A surface that sets hydrocarbon beside charge poses an awkward problem for a binder, which must bury the nonpolar groups while replacing the water it strips from the polar ones. This site on an octanoyltransferase from Bacillales was such a surface, with isoleucines, proline and valine lying among arginines. The binder was a nanobody of 123 residues.

Target sequence: MDKVAEGGEKGLRAYVCQELDYEIALRWQKDLVAKRKSGEIEDTLILLEHPPTYTMGSDQKWDHLLYPQDFLKSQGFSICKCDRGGDITYHGPGQLVVYPIIRLRDSGLTPIGYVRLLEQIICDVLTMYNLEGQRKEGYPGVWLEDCKICAIGIGISRGVTFHGLALNVNPDLTHFQNIVPCGLAKFGVTSLARELGFSPEMFIVKQQIIASFERNLNVKCRVSIDQRMSGGVRHENGSEEKSVALP

Starting nanobody: QVQLQESGGGLVQAGDSLRLSCAASGRISKNNVMGWFRQAPGKEREFVAASYDDNDYADSVKGRFTISRNNAKNTVYLQMNSLKPEDTAVYYCVASLGGIEVDGVSPEDYEYWGQGTQVTVSS

A model of the two together, with the target as the first chain:
Amino acid sequence: MDKVAEGGEKGLRAYVCQELDYEIALRWQKDLVAKRKSGEIEDTLILLEHPPTYTMGSDQKWDHLLYPQDFLKSQGFSICKCDRGGDITYHGPGQLVVYPIIRLRDSGLTPIGYVRLLEQIICDVLTMYNLEGQRKEGYPGVWLEDCKICAIGIGISRGVTFHGLALNVNPDLTHFQNIVPCGLAKFGVTSLARELGFSPEMFIVKQQIIASFERNLNVKCRVSIDQRMSGGVRHENGSEEKSVALP
Amino acid sequence: QVQLQESGGGLVQAGDSLRLSCAASGRISKNNVMGWFRQAPGKEREFVAASYDDNDYADSVKGRFTISRNNAKNTVYLQMNSLKPEDTAVYYCVASLGGIEVDGVSPEDYEYWGQGTQVTVSS
């Protein structure tokens, strides 16, 4: 951490979105990373959901995807490749995805310190629901006993972060059964809805996450509501003009 | 925990070659990006090279230095050819956290650092 800027002018901006295509959000992250590297923007969060999507590493060594791609696509899932070596995972409605675009040096964070910060941010939010999130050595993410409630996977480019975290608020947990069989390991998945017996409103959870970032980074966050996905404006990858959210 | 141990530094003449090695132990695999930084006296640490699918090099060493990696031994090498007095520095082996995408030339991208090995190039 370089230090808290004198005068308290160090800021954080959050873009609160609805649902955005995974690859469009990835290009947006790359644009923000470039701008953050040059100092054109401040630290930024993107908070959103994705349509049902499986992401997998480019050099998949064993079949973690348990069904043929054509079958999953016929069921409405997208399949996207991650950069190098990433584990397969699922994103979909009801899962809150947060992409922090943060210059680590300004916050005095090492890569492991940043991962621990993200874990703490989620654990703090879970305490508001009387849930005690745990870290599990060797297994990134936030856990309730042997079930993962939040996945954490990051990238870093010249000290600027991308990717981030995915908190299960009320996703269809059966979609995780299409990757690594349930019961193959002693670990499972859960959600706020499953643990509470009701689903918190997604917009409330987004606010709680932003507040937790503010507390843990000791910064004030400016929030912008991004209307790119409001109403029926979902990108279906057609050929005509798309409502591209990227600046 | 990952431990990194450099070897192969020394005193050489301008124009000579030198090969650095870095042995990694602990919980390390091909999913950890490995590379090299250097620090000349009175200067900041600067990126030299990183080993992944497409090896990356600082402009000042392109064409002269080659990074390579033996994943079976968890060892990374830096072959330094046509050495110049400006290459004089302490060379540090570095590694990322496993499973983290690293696409940068900054010290902040790397969690693990070796102790360093001195390379001195006399004119």

Residues were numbered sequentially along each chain, not by an antibody convention. All structures and effects on binding described here were computed, and none was tested by experiment.

In the starting model, the nanobody engaged the target through its CDR3 loop. Binder L97 and I100 met nonpolar side chains, E101 and D103 paired their backbones with the target strand containing I154 and I156, and E108, D109 and E111 made polar contacts.

## Round 1: Y52W and G99L

The predicted effect of Y52W with G99L was unfavorable for binding. Binder Y52, in CDR2, had made no consistent contact, and G99, in CDR3, had only grazed target I154. Both substitutions added bulk, but the variant could not be placed reliably on the target, so neither could be singled out. The starting design was retained.

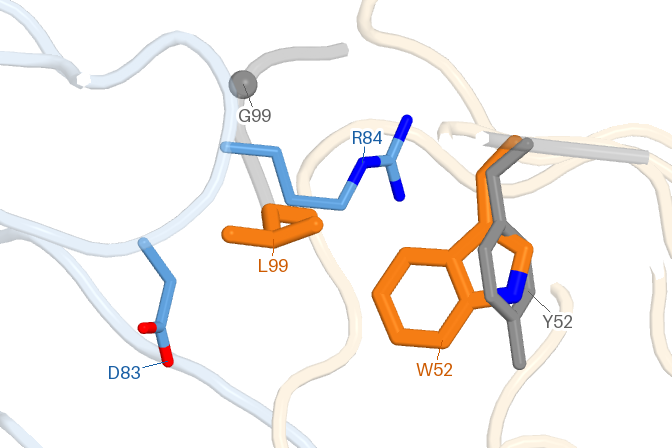
G99L and Y52W overlaid on the earlier pose near target D83 and R84, with old side chains in gray, new ones in orange and target residues in blue. Here and below, any dashes link polar atoms that lie close in one sampled model; the description keeps to bonds found in a majority of the models.

## Round 2: G98Y

As a result of G98Y, predicted affinity fell. Binder G98 had no lasting contact to lose, yet the tyrosine variant found no dependable binding mode. Glycine allows tight turns and close approach, so a ring here may have distorted or crowded CDR3. The substitution was dropped.

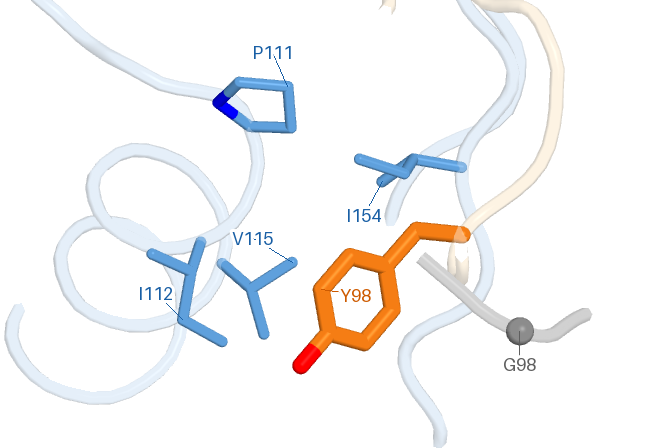
G98Y overlaid on the earlier pose, with target P111, I112, V115 and I154.

## Round 3: I100D

The I100D variant was expected to bind less tightly than the best design so far. Binder I100 had rested against target I154 and I156, and with aspartate the position of the nanobody became uncertain. The likely reason was that a carboxylate gives up much hydration on entering a hydrocarbon patch and gets little in return. Isoleucine stayed.

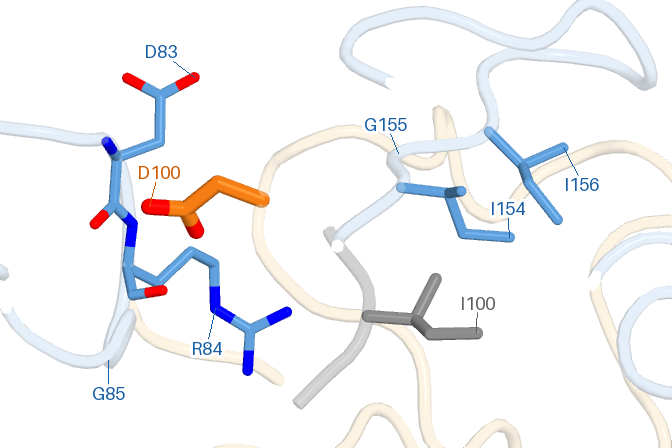
I100D overlaid on the earlier pose, with target D83, R84, G85 and I154 to I156.

## Round 4: E101D and E111S

For E101D with E111S, the prediction was that binding went down. Binder E101 had lain against target F162 and the like-charged D83, and had hydrogen-bonded to H163 in addition to its backbone pairing. Binder E111 had hydrogen-bonded to target T110 and the backbone of I112. Both side chains were shortened, one also losing its charge, and no convincing complex emerged. The two effects could not be separated, and neither substitution was kept.

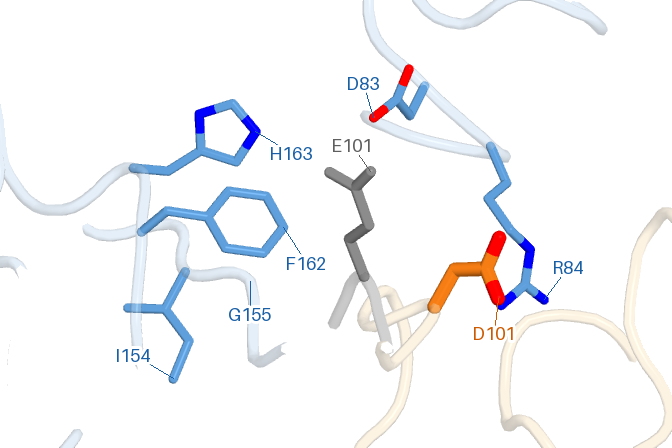
E101D overlaid on the earlier pose, with target D83, R84, I154, G155, F162 and H163.

## Round 5: D109I

Given D109I, the nanobody was predicted to bind less strongly. Binder D109 had hydrogen-bonded to the backbone of target R158 and G159. A carboxylate is well suited to accepting bonds from the amides of a loop, whereas an isoleucine side chain can accept none. This probably explained why the variant lacked a well-defined pose. Aspartate was retained.

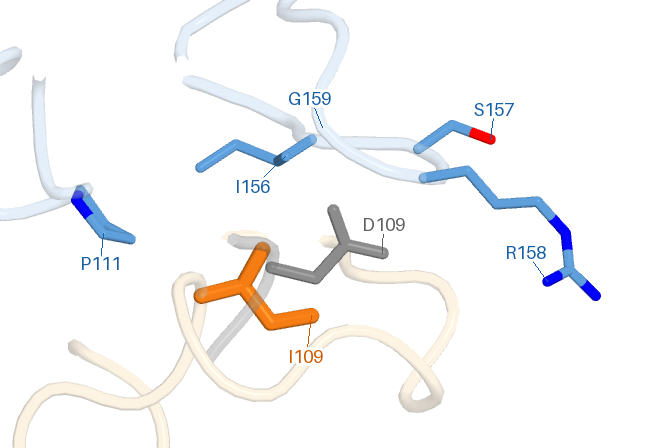
D109I beside target P111 and I156 to G159.

## Round 6: L97R

The computed effect of L97R was unfavorable for binding. Binder L97 had leaned on target P111 and I112, while the arginine variant gave no trustworthy arrangement of the two proteins. A long cationic side chain may have been poorly suited to a site already rich in arginine. The starting design remained the best so far.

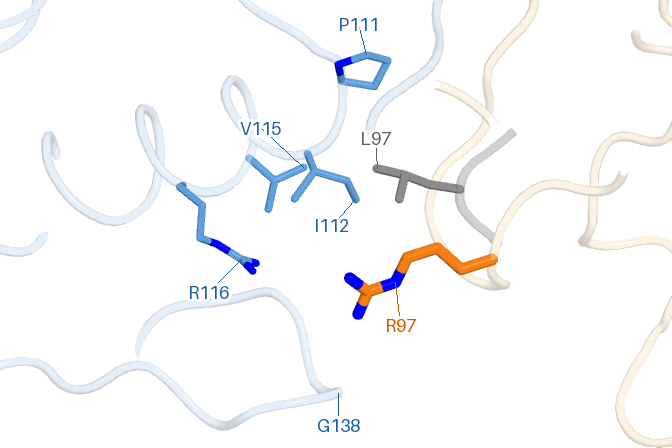
L97R beside target P111, I112, V115, R116 and G138.

## Round 7: G99Y and E108D

With G99Y and E108D, predicted affinity rose. Where binder G99 had merely brushed target I154, Y99 lay against P140, a favorable kind of meeting between an aromatic ring and a proline. Binder D108 preserved the salt bridge that E108 had made with target R105. Elsewhere, binder I100 gained contact with target P111, and binder E101 lost contact with target F162.

The added nonpolar packing was a plausible source of the gain, although the shorter acid may also have contributed. Both substitutions were carried forward.

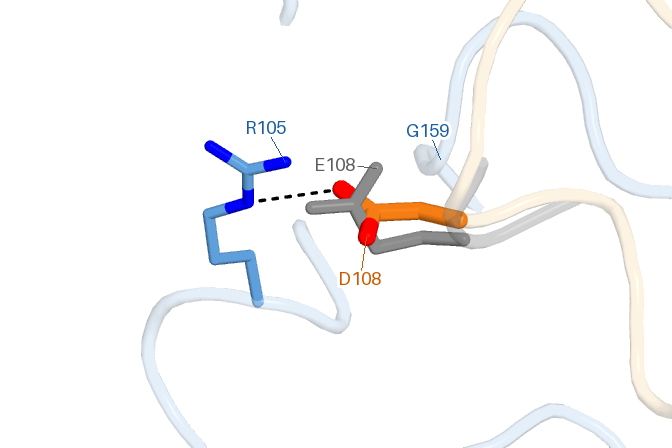
E108D beside target R105 and G159.

## Round 8: Y99F and D109S

The variant bearing Y99F and D109S was expected to bind far less tightly than the best design so far. Phenylalanine retained the ring that had met target P140 but lacked the hydroxyl. Serine removed the carboxylate that had engaged the backbone of target R158 and G159. No reliable complex was obtained. Round 5 made binder position 109 a reasonable suspect, but a role for the hydroxyl could not be excluded. Both substitutions were discarded.

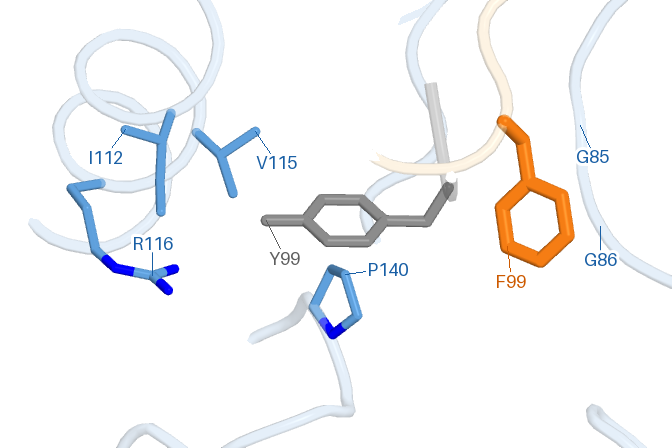
Y99F overlaid on the earlier pose, with target G85, G86, I112, V115, R116 and P140.

## Round 9: S29P and D56Y

The forecast for S29P with D56Y was that binding went sharply down. Neither binder S29 in CDR1 nor D56 in CDR2 had touched the target consistently, so the contacts did not explain why the variant had no settled pose. An indirect effect on loop shape was possible. Neither substitution was kept.

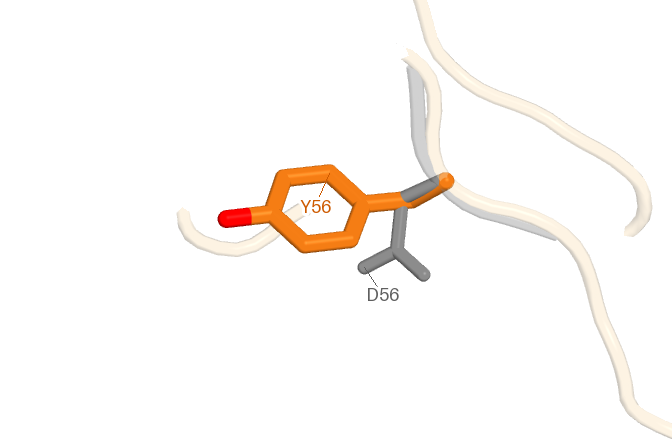
D56Y overlaid on the earlier pose, with no target residue near enough to be drawn.

## Round 10: L97E and V105D

Once given L97E and V105D, the nanobody was predicted to bind more strongly. Binder V105 had simply rested on target R158, whereas D105 kept that contact and added a salt bridge. Binder E97 still touched target I112 but no longer P111. Around them, binder Y99 reached target V115, and binder I100 and Y112 both met target I112, while binder D103 lost a hydrogen bond to the backbone of target R158.

Two added acids plausibly complemented the basic site, which also fitted the result with arginine at position 97. The individual contributions were unresolved, and the pair was carried forward.

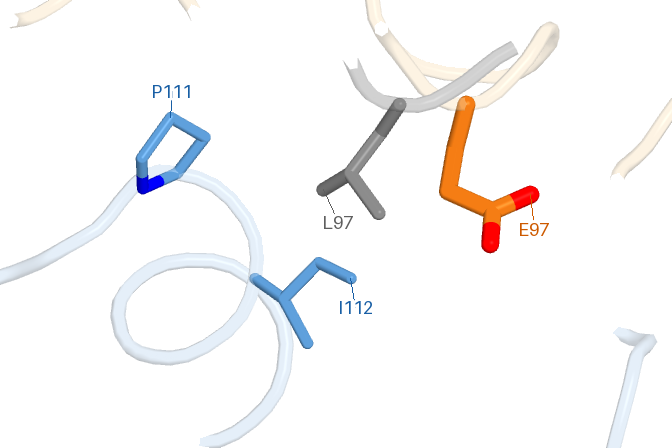
L97E beside target P111 and I112.

## Round 11: D53E and D109F

The modelled effect of D53E with D109F was strongly unfavorable for binding. Binder D53, in CDR2, had made only glancing contact with target S58. Binder D109 had touched target I156 and bonded to the backbone of R158 and G159, which a phenyl ring could not do. The variant could not be positioned with confidence. This agreed with the earlier replacements of D109, though D53E may have shared in the loss. Both were set aside.

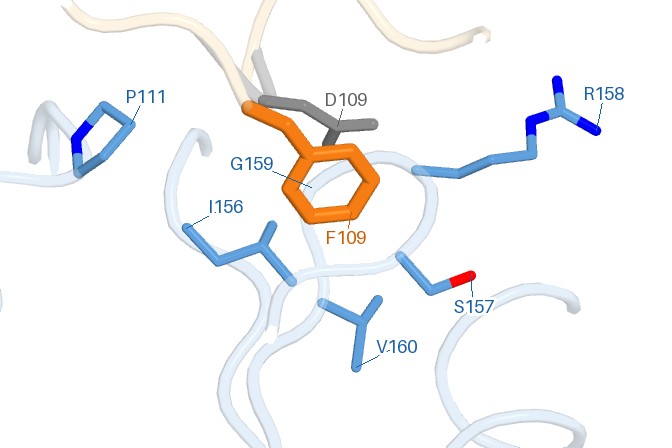
D109F overlaid on the earlier pose, with target P111 and I156 to V160.

## Round 12: V102G

As a result of V102G, predicted affinity dropped steeply. Binder V102 had only skimmed target I156, yet the glycine variant had no clear binding mode. Valine favors an extended backbone, and this one lay between the strand-pairing residues E101 and D103, so it may have served mainly to hold their shape. Valine stayed.

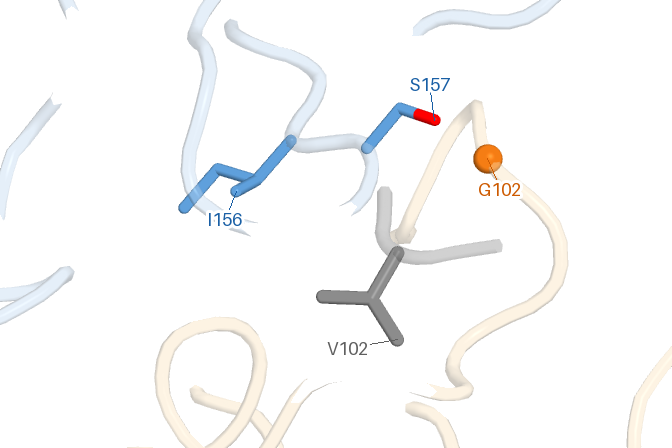
V102G overlaid on the earlier pose, with target I156 and S157.

## Round 13: E111D

The E111D variant was expected to bind more tightly than the best design so far. Binder D111 kept the hydrogen bonds to target T110 and the backbone of I112, still lay against I112, and added contact with P111. Backbone amides at the start of a helix welcome a carboxylate, and the shorter side chain probably supplied one with a closer fit and less flexibility to surrender. The substitution was carried forward.

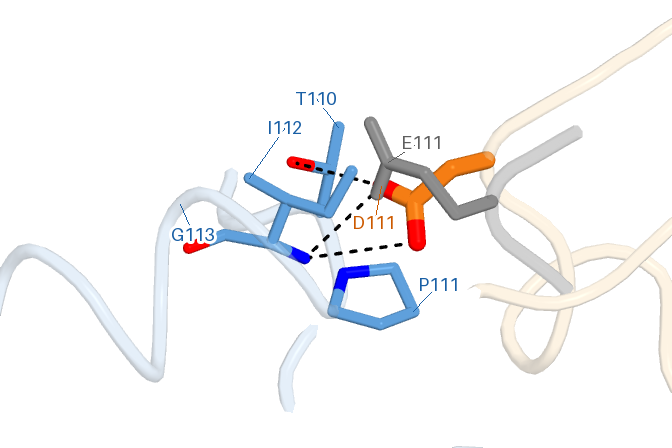
E111D beside target T110, P111, I112 and G113.

## Round 14: V102F

For V102F, the prediction was that binding went far down. The larger ring made no more than the marginal contact with target I156 that valine had made. Binder I100 lost contact with target I112, while binder R27 gained a salt bridge to target E137, evidently without compensating. Taken with V102G, the result suggested that valine's compact, branched shape supported the loop. The substitution was discarded.

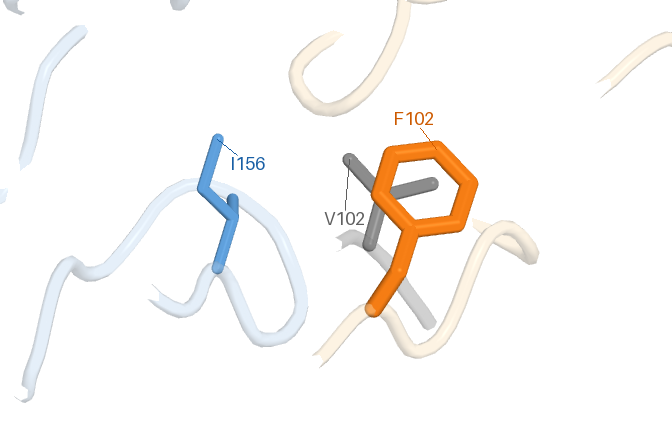
V102F beside target I156.

## What the site favored

The best design overall came from round 13 and carried L97E, G99Y, V105D, E108D and E111D. It was predicted to bind far better than the starting nanobody, with a confidently modelled interface.

Final nanobody: QVQLQESGGGLVQAGDSLRLSCAASGRISKNNVMGWFRQAPGKEREFVAASYDDNDYADSVKGRFTISRNNAKNTVYLQMNSLKPEDTAVYYCVASEGYIEVDGDSPDDYDYWGQGTQVTVSS

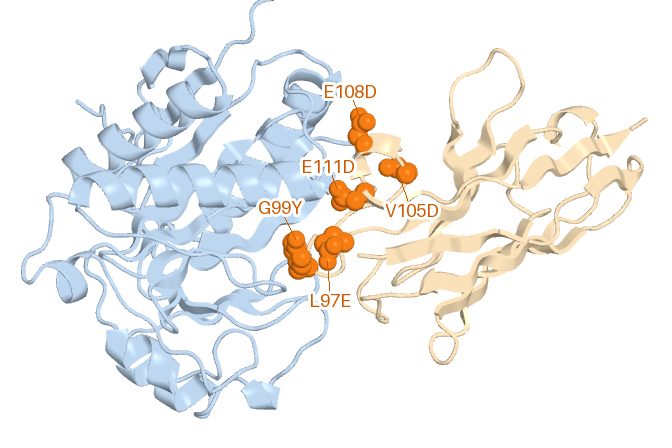
The final complex, with the target in pale blue, the binder in pale orange and the side chains that differ from the start as orange spheres.

The predictions favored a CDR3 with a nonpolar center and an acidic border. At the center, binder I100 covered target P111, I112, V115, I154 and I156. Binder Y99 lay on target V115 and P140 and, in the final model, hydrogen-bonded to R116. Binder E101 and D103 paired backbones with the target strand, with valine preferred between them.

At the border, short acids were favored: binder D105 beside target R158, D108 in a salt bridge with R105, D109 at the backbone of G159, and D111 at T110 and the backbone of I112. Glutamate was accommodated at binder position 97. Among the retained substitutions, only E111D was tested alone.

The predictions argued against arginine at binder position 97, a bulky ring at 98, an acid at 100, glycine or phenylalanine at 102, and loss of the carboxylate at 109. They also favored caution at residues such as G98 and V102, which touched little of the target but appeared to shape the loop that did.